Designing a minibinder against a YlmC/YmxH family sporulation protein

The target is a YlmC/YmxH family sporulation protein from Tissierellia.

Target sequence: MVLNDLGGKELVNLNNGERLGIIADCDIIIDIKTGKLLTLLVPEQKLQFNIFGQSGYKEIPWDSIRKIGNDMVIVEI

Starting binder: SNEYRIKAILENGTVIFKTAKNEEELKKALREVVELIEEELGDEEDDTEIEIIVQAPYGGRIILPGSKKYPDRAPEILLAYVKAMPKPAN

A model of the two together, with the target as the first chain:
């Protein structure tokens, strides 16, 4: 697994063309038992209406990646 | 800002924090966190879920979602992902 090679690429949702964010800005969730990367957490723009003061995240399953291009990583979510 | 941060959140309410100034100290800190978790929970119980979050100063966070048992190599796995985290361009 070579996460560092993807860091500059942009996540794009296949289903609606939405640009989700840059992988280098994501948090990751890993499965400690297998060592596998499970989920990318893409920060959404700060939710203006979040009265609890927390930023929202969009969860992108690692298994949703369909294609890795030069500038983009295509996911289906 | 220039420190690694480790936060372990135990289901029983205990929170463990450590920081490290570099990767060598991070490796040591990760082992210490695992040891502190074992001390808190004891050898006899694997019932407590544990979340571990590692923050590199230059990138996002690595999150281990709640799990009742961590393998002996958990610090090594976390360190490997820290090293793999994308770094900002200069």
């Amino acid at each position: 697994m070579v996460l560092n090679d993807l860091g500059g690429k942009e996540l794009v949702n296949l289903n609606n063309g939405e640009r989700l964010g840059i992988i280098a800005d994501c948090d990751i969730i890993i499965d400690i038992k297998t060592g596998k990367l499970l989920t990318l957490l893409v920060p959404e723009q700060k939710l203006q209406f979040n009265i609890f003061g927390q930023s929202g995240y969009k969860e992108i399953p690692w298994d949703s990646i369909r294609k890795i291009g030069n500038d983009m990583v295509i996911v289906e979510i | 800002s220039n420190e690694y941060r480790i936060k372990a959140i135990l289901e029983n309410g205990t929170v463990i924090f450590k920081t490290a100034k570099n990767e060598e100290e991070l490796k040591k800190a990760l082992r210490e966190v695992v040891e502190l978790i074992e001390e808190e929970l004891g050898d006899e119980e694997d019932d407590t879920e544990i979340e571990i979050i590692v923050q590199a100063p230059y990138g996002g966070r690595i999150i281990l979602p709640g799990s009742k048992k961590y393998p002996d190599r958990a610090p090594e796995i976390l360190l490997a992902y820290v090293k793999a985290m994308p770094k900002p361009a200069n």

Every structure and every shift in binding described here is computed, not measured.

Trial 1. Y81R replaces an aromatic residue in the binder's second helix with a charged one. The starting design has no reliable placement on the target, so Tyr81 has no contacts to describe. After Y81R, the binder is predicted to lose affinity, and the starting design remains the current lead. The variant cannot be placed reliably either, which leaves the loss without a structural explanation.

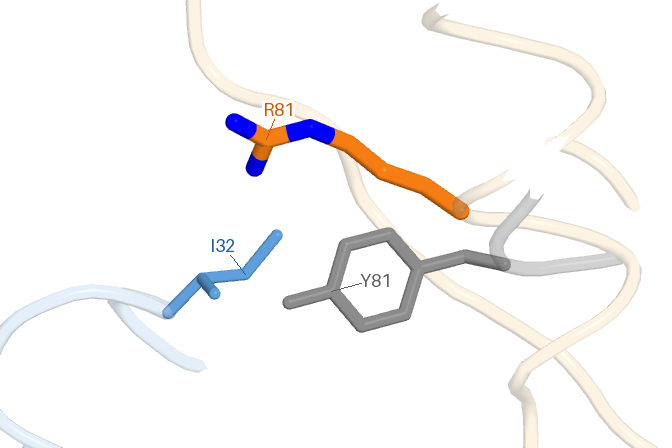
Y81R near target Ile32, with the old binder laid onto the new pose; in close-ups the old side chain is gray, the new one orange and target residues blue. Here and below, any dashes link polar atoms that lie close in one sampled model; the text follows the consensus of the predictions, so the two can differ.

Trial 2. P86R puts arginine in the binder loop just after the second helix, where the contacts of Pro86 are likewise unknown. In the P86R variant, predicted recognition of the target is greatly improved, and it becomes the current lead. The binder now has a defined pose, yet Arg86 only grazes target Gly7, Gly8 and Ala24. The benefit may come from removing proline, whose ring restricts the backbone and could keep neighboring residues from settling against the target.

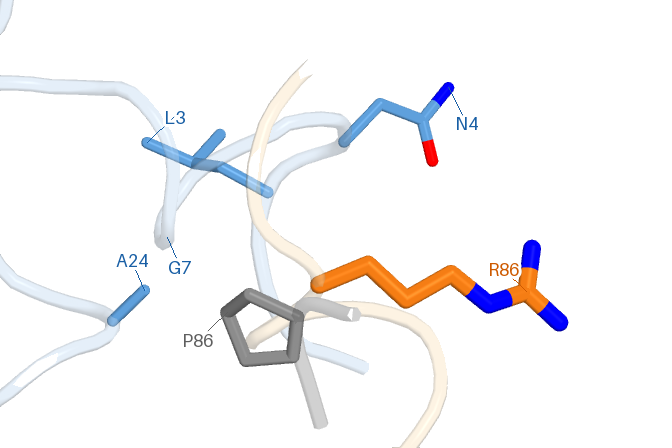
P86R with target Leu3, Asn4, Gly7 and Ala24.

Trial 3. I62F/I77N changes two binder isoleucines: Ile62, in the fourth strand, rests on target Ile28, and Ile77, in the second helix, lies against target Gly35. Relative to the current lead, the pair is predicted to strongly disfavor complex formation, and it is dropped. The binder no longer docks convincingly. Phenylalanine may be too bulky, or asparagine too polar for a site that held a hydrophobic side chain, but the trial cannot separate these effects.

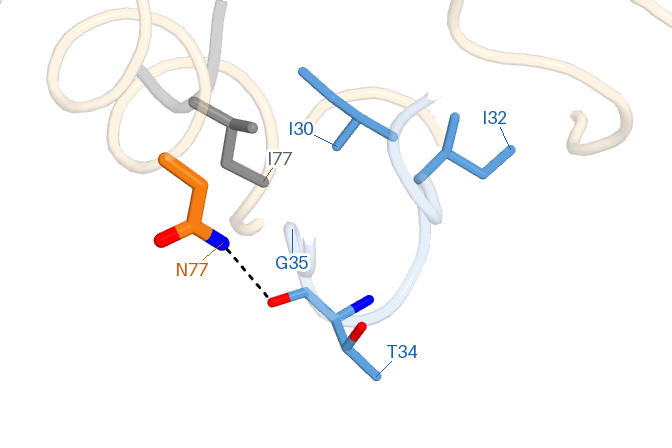
I77N with target Ile30, Ile32, Thr34 and Gly35.

Trial 4. R61Y/I63V alters the binder's fourth strand, which pairs with a target strand. Binder Arg61 packs against target Asp27, forms a salt bridge with it, and hydrogen-bonds through its backbone to Asp27 and Ile28. Binder Ile63 leans on target Ile29 and shares backbone hydrogen bonds with Ile28 and Ile30. R61Y/I63V is a large loss for predicted binding, so the current lead stays. No trustworthy pose emerges. Tyrosine cannot supply the salt bridge and valine offers less packing surface, and either could contribute.

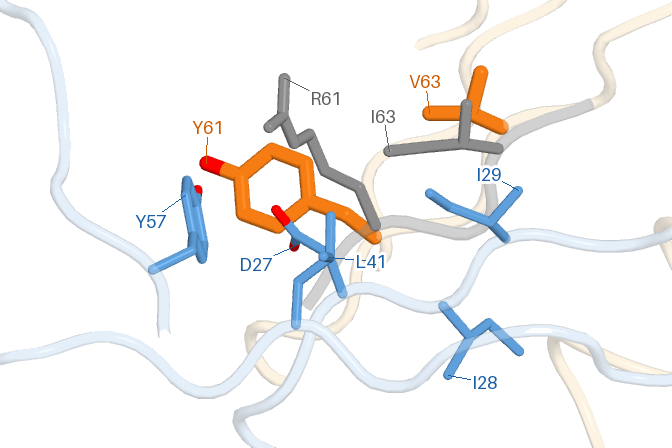
R61Y/I63V laid onto the earlier design's pose, with target Asp27, Ile28, Ile29, Leu41 and Tyr57.

Trial 5. R86T shortens and neutralizes the binder loop residue that brushes target Gly7, Gly8 and Ala24. With this change, the binder's computed affinity rises, and the variant becomes the current lead. Thr86 makes no lasting contact with the target, but the interface adjusts. Binder Tyr58 gains a hydrogen bond to the backbone of target Cys26, while binder Ile62 and Pro71 reach target Ile30 and Lys33, respectively. In exchange, binder Gly60, Lys87 and Pro88 lose their respective links to target Ala24, Asp25 and Gly8. The gain seems indirect, consistent with the idea that removing proline matters more than adding arginine.

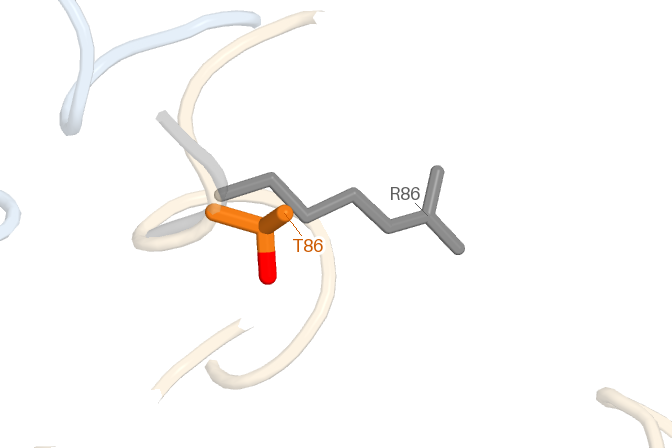
R86T, with no target residue close enough to be drawn.

Trial 6. S67T adds a methyl group to a residue of the binder's fourth strand that has no persistent target contact. The model suggests that S67T leaves affinity about where it was, and the change is not kept. Thr67 skims target Ile32, and binder Tyr81 picks up contact with target Met1. This position probably lies at the rim of the interface, where so small an addition matters little.

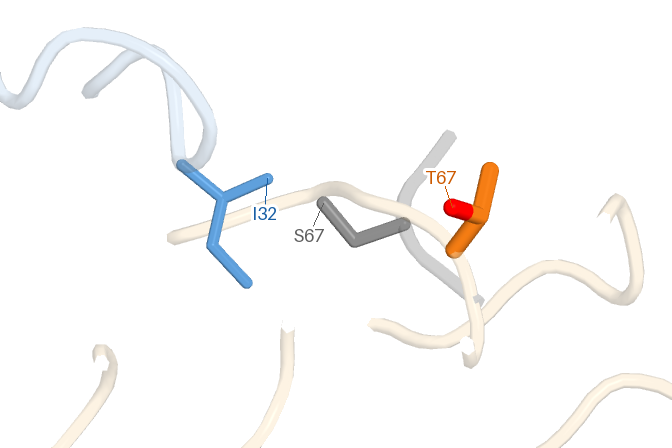
S67T with target Ile32.

Trial 7. A74V enlarges an alanine in the binder's second helix that sits against target Ile32. After A74V, the binder is expected to have lower affinity than the current lead, so alanine stays. Val74 still meets Ile32, but the contacts that binder Tyr58, Ile62 and Pro71 gained in trial 5 disappear. Valine branches close to the backbone and suits helices less well than alanine, so it may disturb the local fit without reaching any new partner.

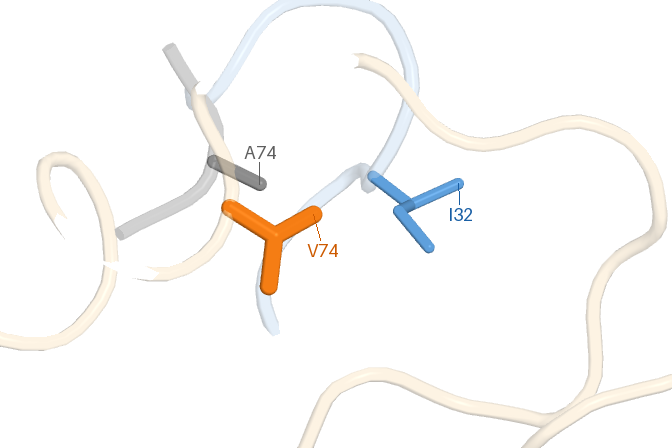
A74V with target Ile32.

Trial 8. I62H/K87R replaces binder Ile62, which lies against target Ile28 and Ile30, and the binder loop residue Lys87, which touches target Ala24. In this variant, modelled recognition is far poorer than in the current lead, and neither change is kept. The binder has no dependable placement. Putting polar histidine against isoleucines looks more disruptive than swapping one positive residue for another, although this trial alone cannot assign the loss.

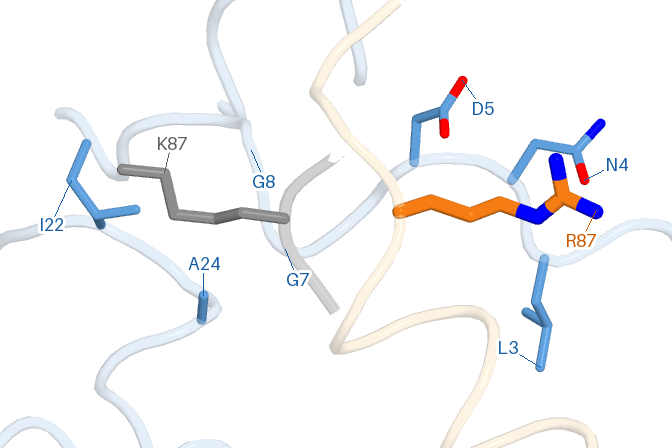
K87R laid onto the earlier design's pose, with target residues including Asp5, Gly7, Gly8 and Ala24.

Trial 9. A84F puts a large ring near the end of the binder's second helix. Ala84 nestles against target Leu3, and its backbone hydrogen-bonds to those of target Leu6 and Gly7. A84F is a large loss for computed binding and is discarded. Phe84 reaches target Leu3, Leu6, Ile23, Ile28 and Leu37, but the backbone bonds at this position are gone. Binder Tyr58, Ile63 and Met85 also lose their respective contacts with target Cys26, Ile29 and Ile23, although binder Gly60 regains its bond to target Ala24. The ring probably acts as a wedge, gaining hydrophobic contact at the expense of the surrounding fit.

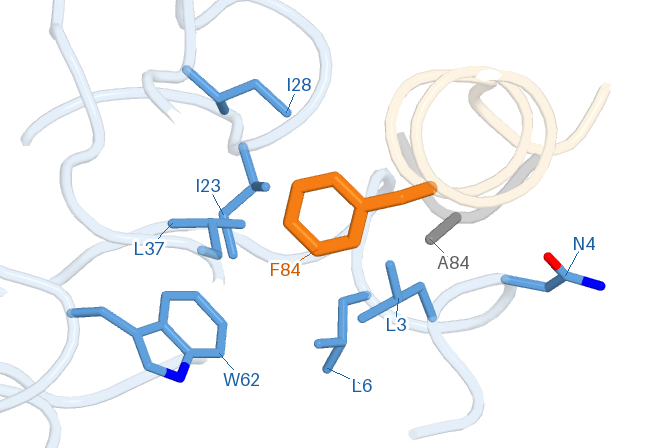
A84F with target residues including Leu3, Leu6, Ile23, Ile28 and Leu37.

Trial 10. I62H, now on its own, replaces the binder isoleucine that meets target Ile28 and Ile30. Relative to the current lead, I62H is predicted to disfavor complex formation sharply, so isoleucine stays. Again there is no credible pose. Histidine here is therefore enough to produce a loss like that in trial 8, while the effect of K87R remains unknown. These target isoleucines likely prefer an aliphatic partner, which would also fit the result of the phenylalanine-containing variant in trial 3.

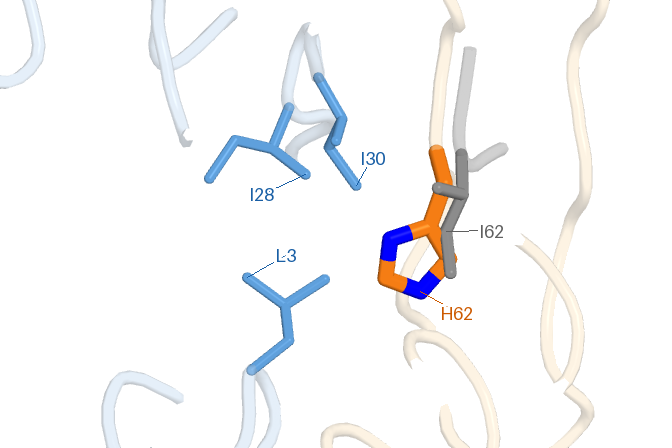
I62H with target Leu3, Ile28 and Ile30.

Trial 11. L78G/Y81L trims two side chains on the binder's second helix. Leu78 contacts target Ile32. Tyr81 fits among target Leu3, Ile28, Ile30, Gly35 and Leu37, and hydrogen-bonds to the backbone of Gly35 and Leu37. With these changes, the binder's predicted affinity falls steeply, and the current lead stands. The variant finds no well-defined position on the target. Leucine lacks tyrosine's reach and hydroxyl group, while glycine removes packing and tends to destabilize helices, so either change could be responsible.

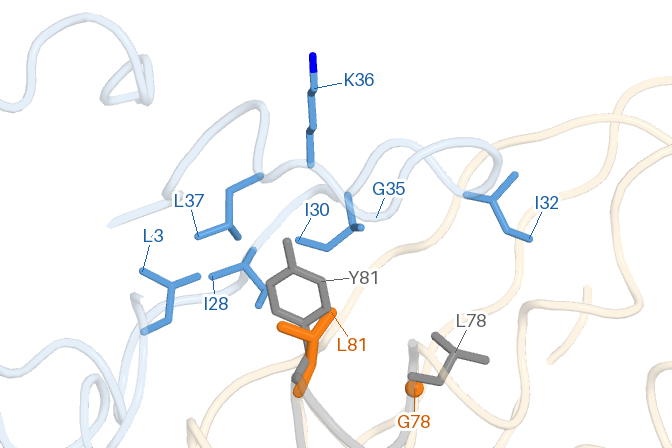
L78G/Y81L with target Leu3, Ile28, Ile30, Ile32, Gly35, Lys36 and Leu37.

Trial 12. A56L enlarges a residue in the binder's third strand that makes no regular contact with the target. The model suggests that A56L leaves affinity higher than before, and it joins Thr86 in the current lead. Leu56 does not engage the target either. Elsewhere, binder Gly60 recovers its backbone bond to target Ala24, and binder Lys87 its salt bridge to target Asp25. Binder Tyr58 and Arg61 lose hydrogen bonds to target Cys26 and Tyr57, respectively, and binder Ile62 parts from target Ile30. Leucine may improve the binder's own packing and so adjust the face it presents, but the contacts do not establish this.

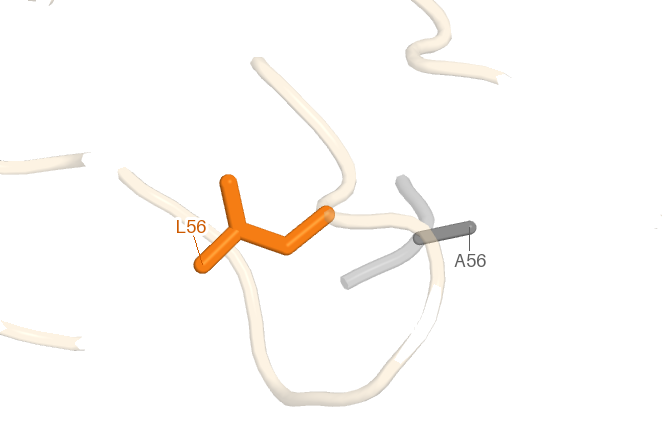
A56L, with the old binder laid onto the new pose and no target residue close enough to be drawn.

Trial 13. L64Y changes a leucine in the binder's fourth strand that rests on target Ile30 and Ile32. After L64Y, the binder shows a predicted loss in affinity relative to the current lead, so leucine is retained. Tyr64 keeps the same partners, while binder Ala74 loses touch with target Ile32 and binder Pro88 gains contact with target Asp5. The longer, flatter side chain may fit this aliphatic patch less snugly.

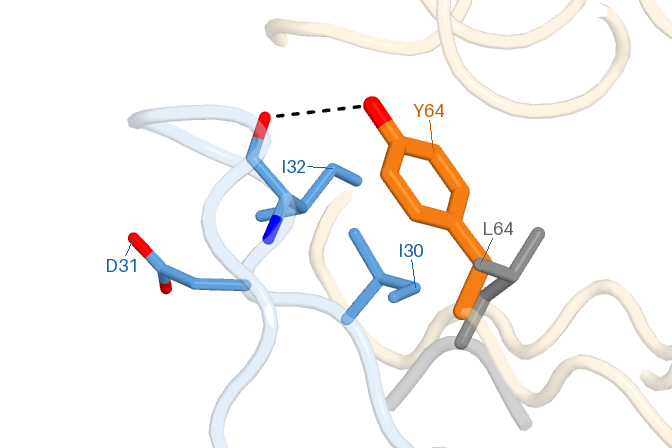
L64Y with target Ile30, Asp31 and Ile32.

Trial 14. I63L/M85A changes both strand and helix. Binder Ile63 touches target Ile29 and pairs with the backbone of Ile28 and Ile30, while binder Met85 covers target Ile23, Ala24 and Ile28. In this variant, computed recognition is much poorer than in the current lead, and both changes are dropped. Leu63 preserves the old contacts and adds target Asp27, but Ala85 only brushes target Gly7, Ala24 and Ile28, and binder Ala74 leaves target Ile32. Lost methionine packing is a plausible cause, though I63L may contribute too.

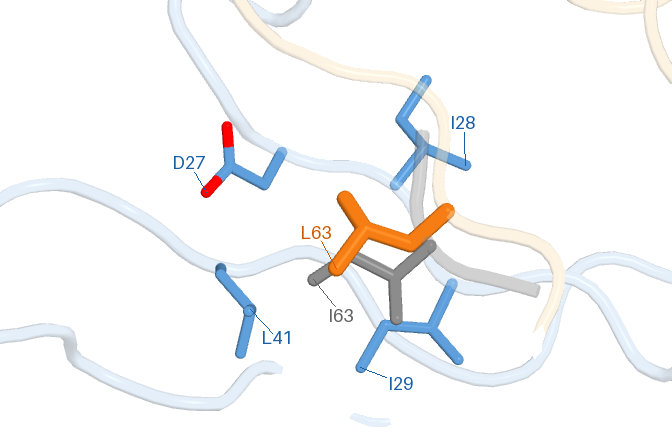
I63L with target Asp27, Ile28, Ile29 and Leu41.

Trial 15. L78Y replaces a leucine in the binder's second helix that now makes only glancing contact with target Ile32. Relative to the current lead, L78Y is expected to disfavor complex formation greatly, and it is not adopted. Tyr78 has no stable target contact, and binder Lys87 loses both its packing against target Ala24 and its salt bridge with Asp25. So large an effect from a marginal contact suggests that Leu78 helps seat the helix within the binder, a role that glycine in trial 11 would also fill poorly.

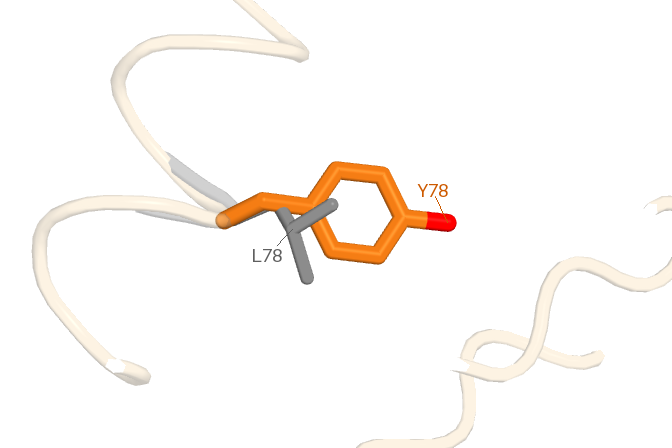
L78Y, with no target residue close enough to be drawn.

Trial 16. M85N puts a short polar side chain in place of the binder methionine that spans target Ile23, Ala24 and Ile28. M85N is a large loss for modelled binding, so methionine stays. The binder shifts on the target, and Asn85 lies against target Leu3, hydrogen-bonding to the backbone of Val2 and Leu3. Binder Tyr70 gains contact with target Lys33, but binder Gly60 loses its bond to target Ala24, and binder Pro71 and Ala74 leave target Ile32. The new hydrogen bonds apparently cannot replace hydrophobic coverage, which alanine also fails to provide in trial 14.

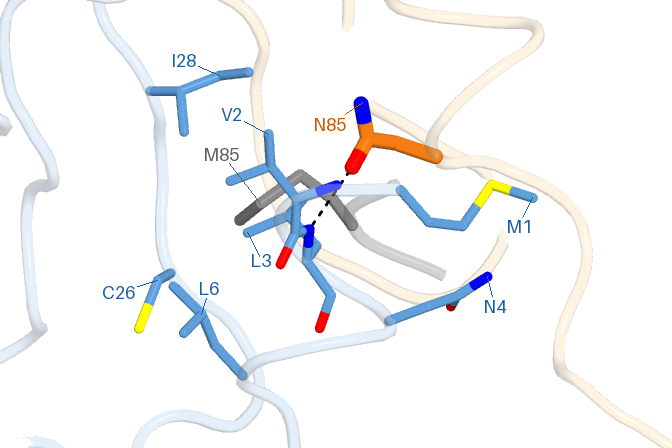
M85N with target Met1, Val2, Leu3, Asn4, Leu6, Cys26 and Ile28.

Trial 17. E45P/T86R changes two binder loop residues, neither in sustained contact with the target. With this pair, the binder's predicted affinity rises, and the variant becomes the current lead. Pro45 has no consistent target contact, and Arg86 only skims target Gly7 and Gly8. Binder Tyr70 gains packing against target Lys33, while binder Pro71 and Ala74 lose theirs against target Ile32. Proline might stiffen its loop, and the more positive net charge might suit the target's aspartates. Neither change can be credited alone, especially since threonine outperforms arginine in the earlier setting of trial 5.

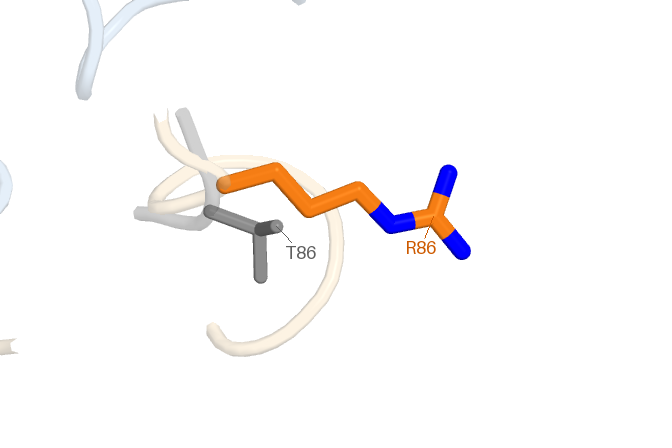
T86R, with no target residue close enough to be drawn.

The best design overall carries E45P/A56L/P86R relative to the start. It is predicted to bind far better, with a confidently modelled interface.

Final binder: SNEYRIKAILENGTVIFKTAKNEEELKKALREVVELIEEELGDEPDDTEIEIIVQLPYGGRIILPGSKKYPDRAPEILLAYVKAMRKPAN

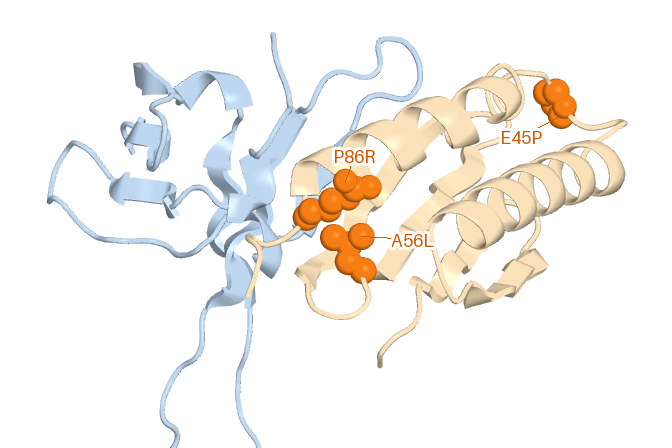
The whole final complex, with the target pale blue, the binder pale orange and the side chains that differ from the start as orange spheres.

The predictions favor a binder that pairs a strand with the target's strand from Asp27 to Ile30. Binder Gly60, Arg61 and Ile63 supply backbone hydrogen bonds, while aliphatic side chains at binder positions 62, 63 and 64 cover target Ile28, Ile29, Ile30 and Ile32. Positive residues at binder positions 61 and 87 complement target Asp27 and Asp25, although no trial isolates their value.

On the binder's second helix, the favored arrangement has Ile77 against target Ile32 and Gly35, and Tyr81 combining hydrophobic packing with hydrogen bonds to the backbone of target Gly35 and Leu37. A small residue at binder position 84 appears to let the backbone approach target Leu6 and Gly7, and a long hydrophobic one at 85 covers target Ile23, Ala24 and Ile28.

The predictions argue against histidine at binder position 62, tyrosine at 64 or 78, valine at 74, arginine at 81, phenylalanine at 84, asparagine at 85 and proline at 86. They favor preserving the central strand and helix contacts and adjusting the positions around them, since every predicted gain here comes from residues that touch the target lightly or not at all.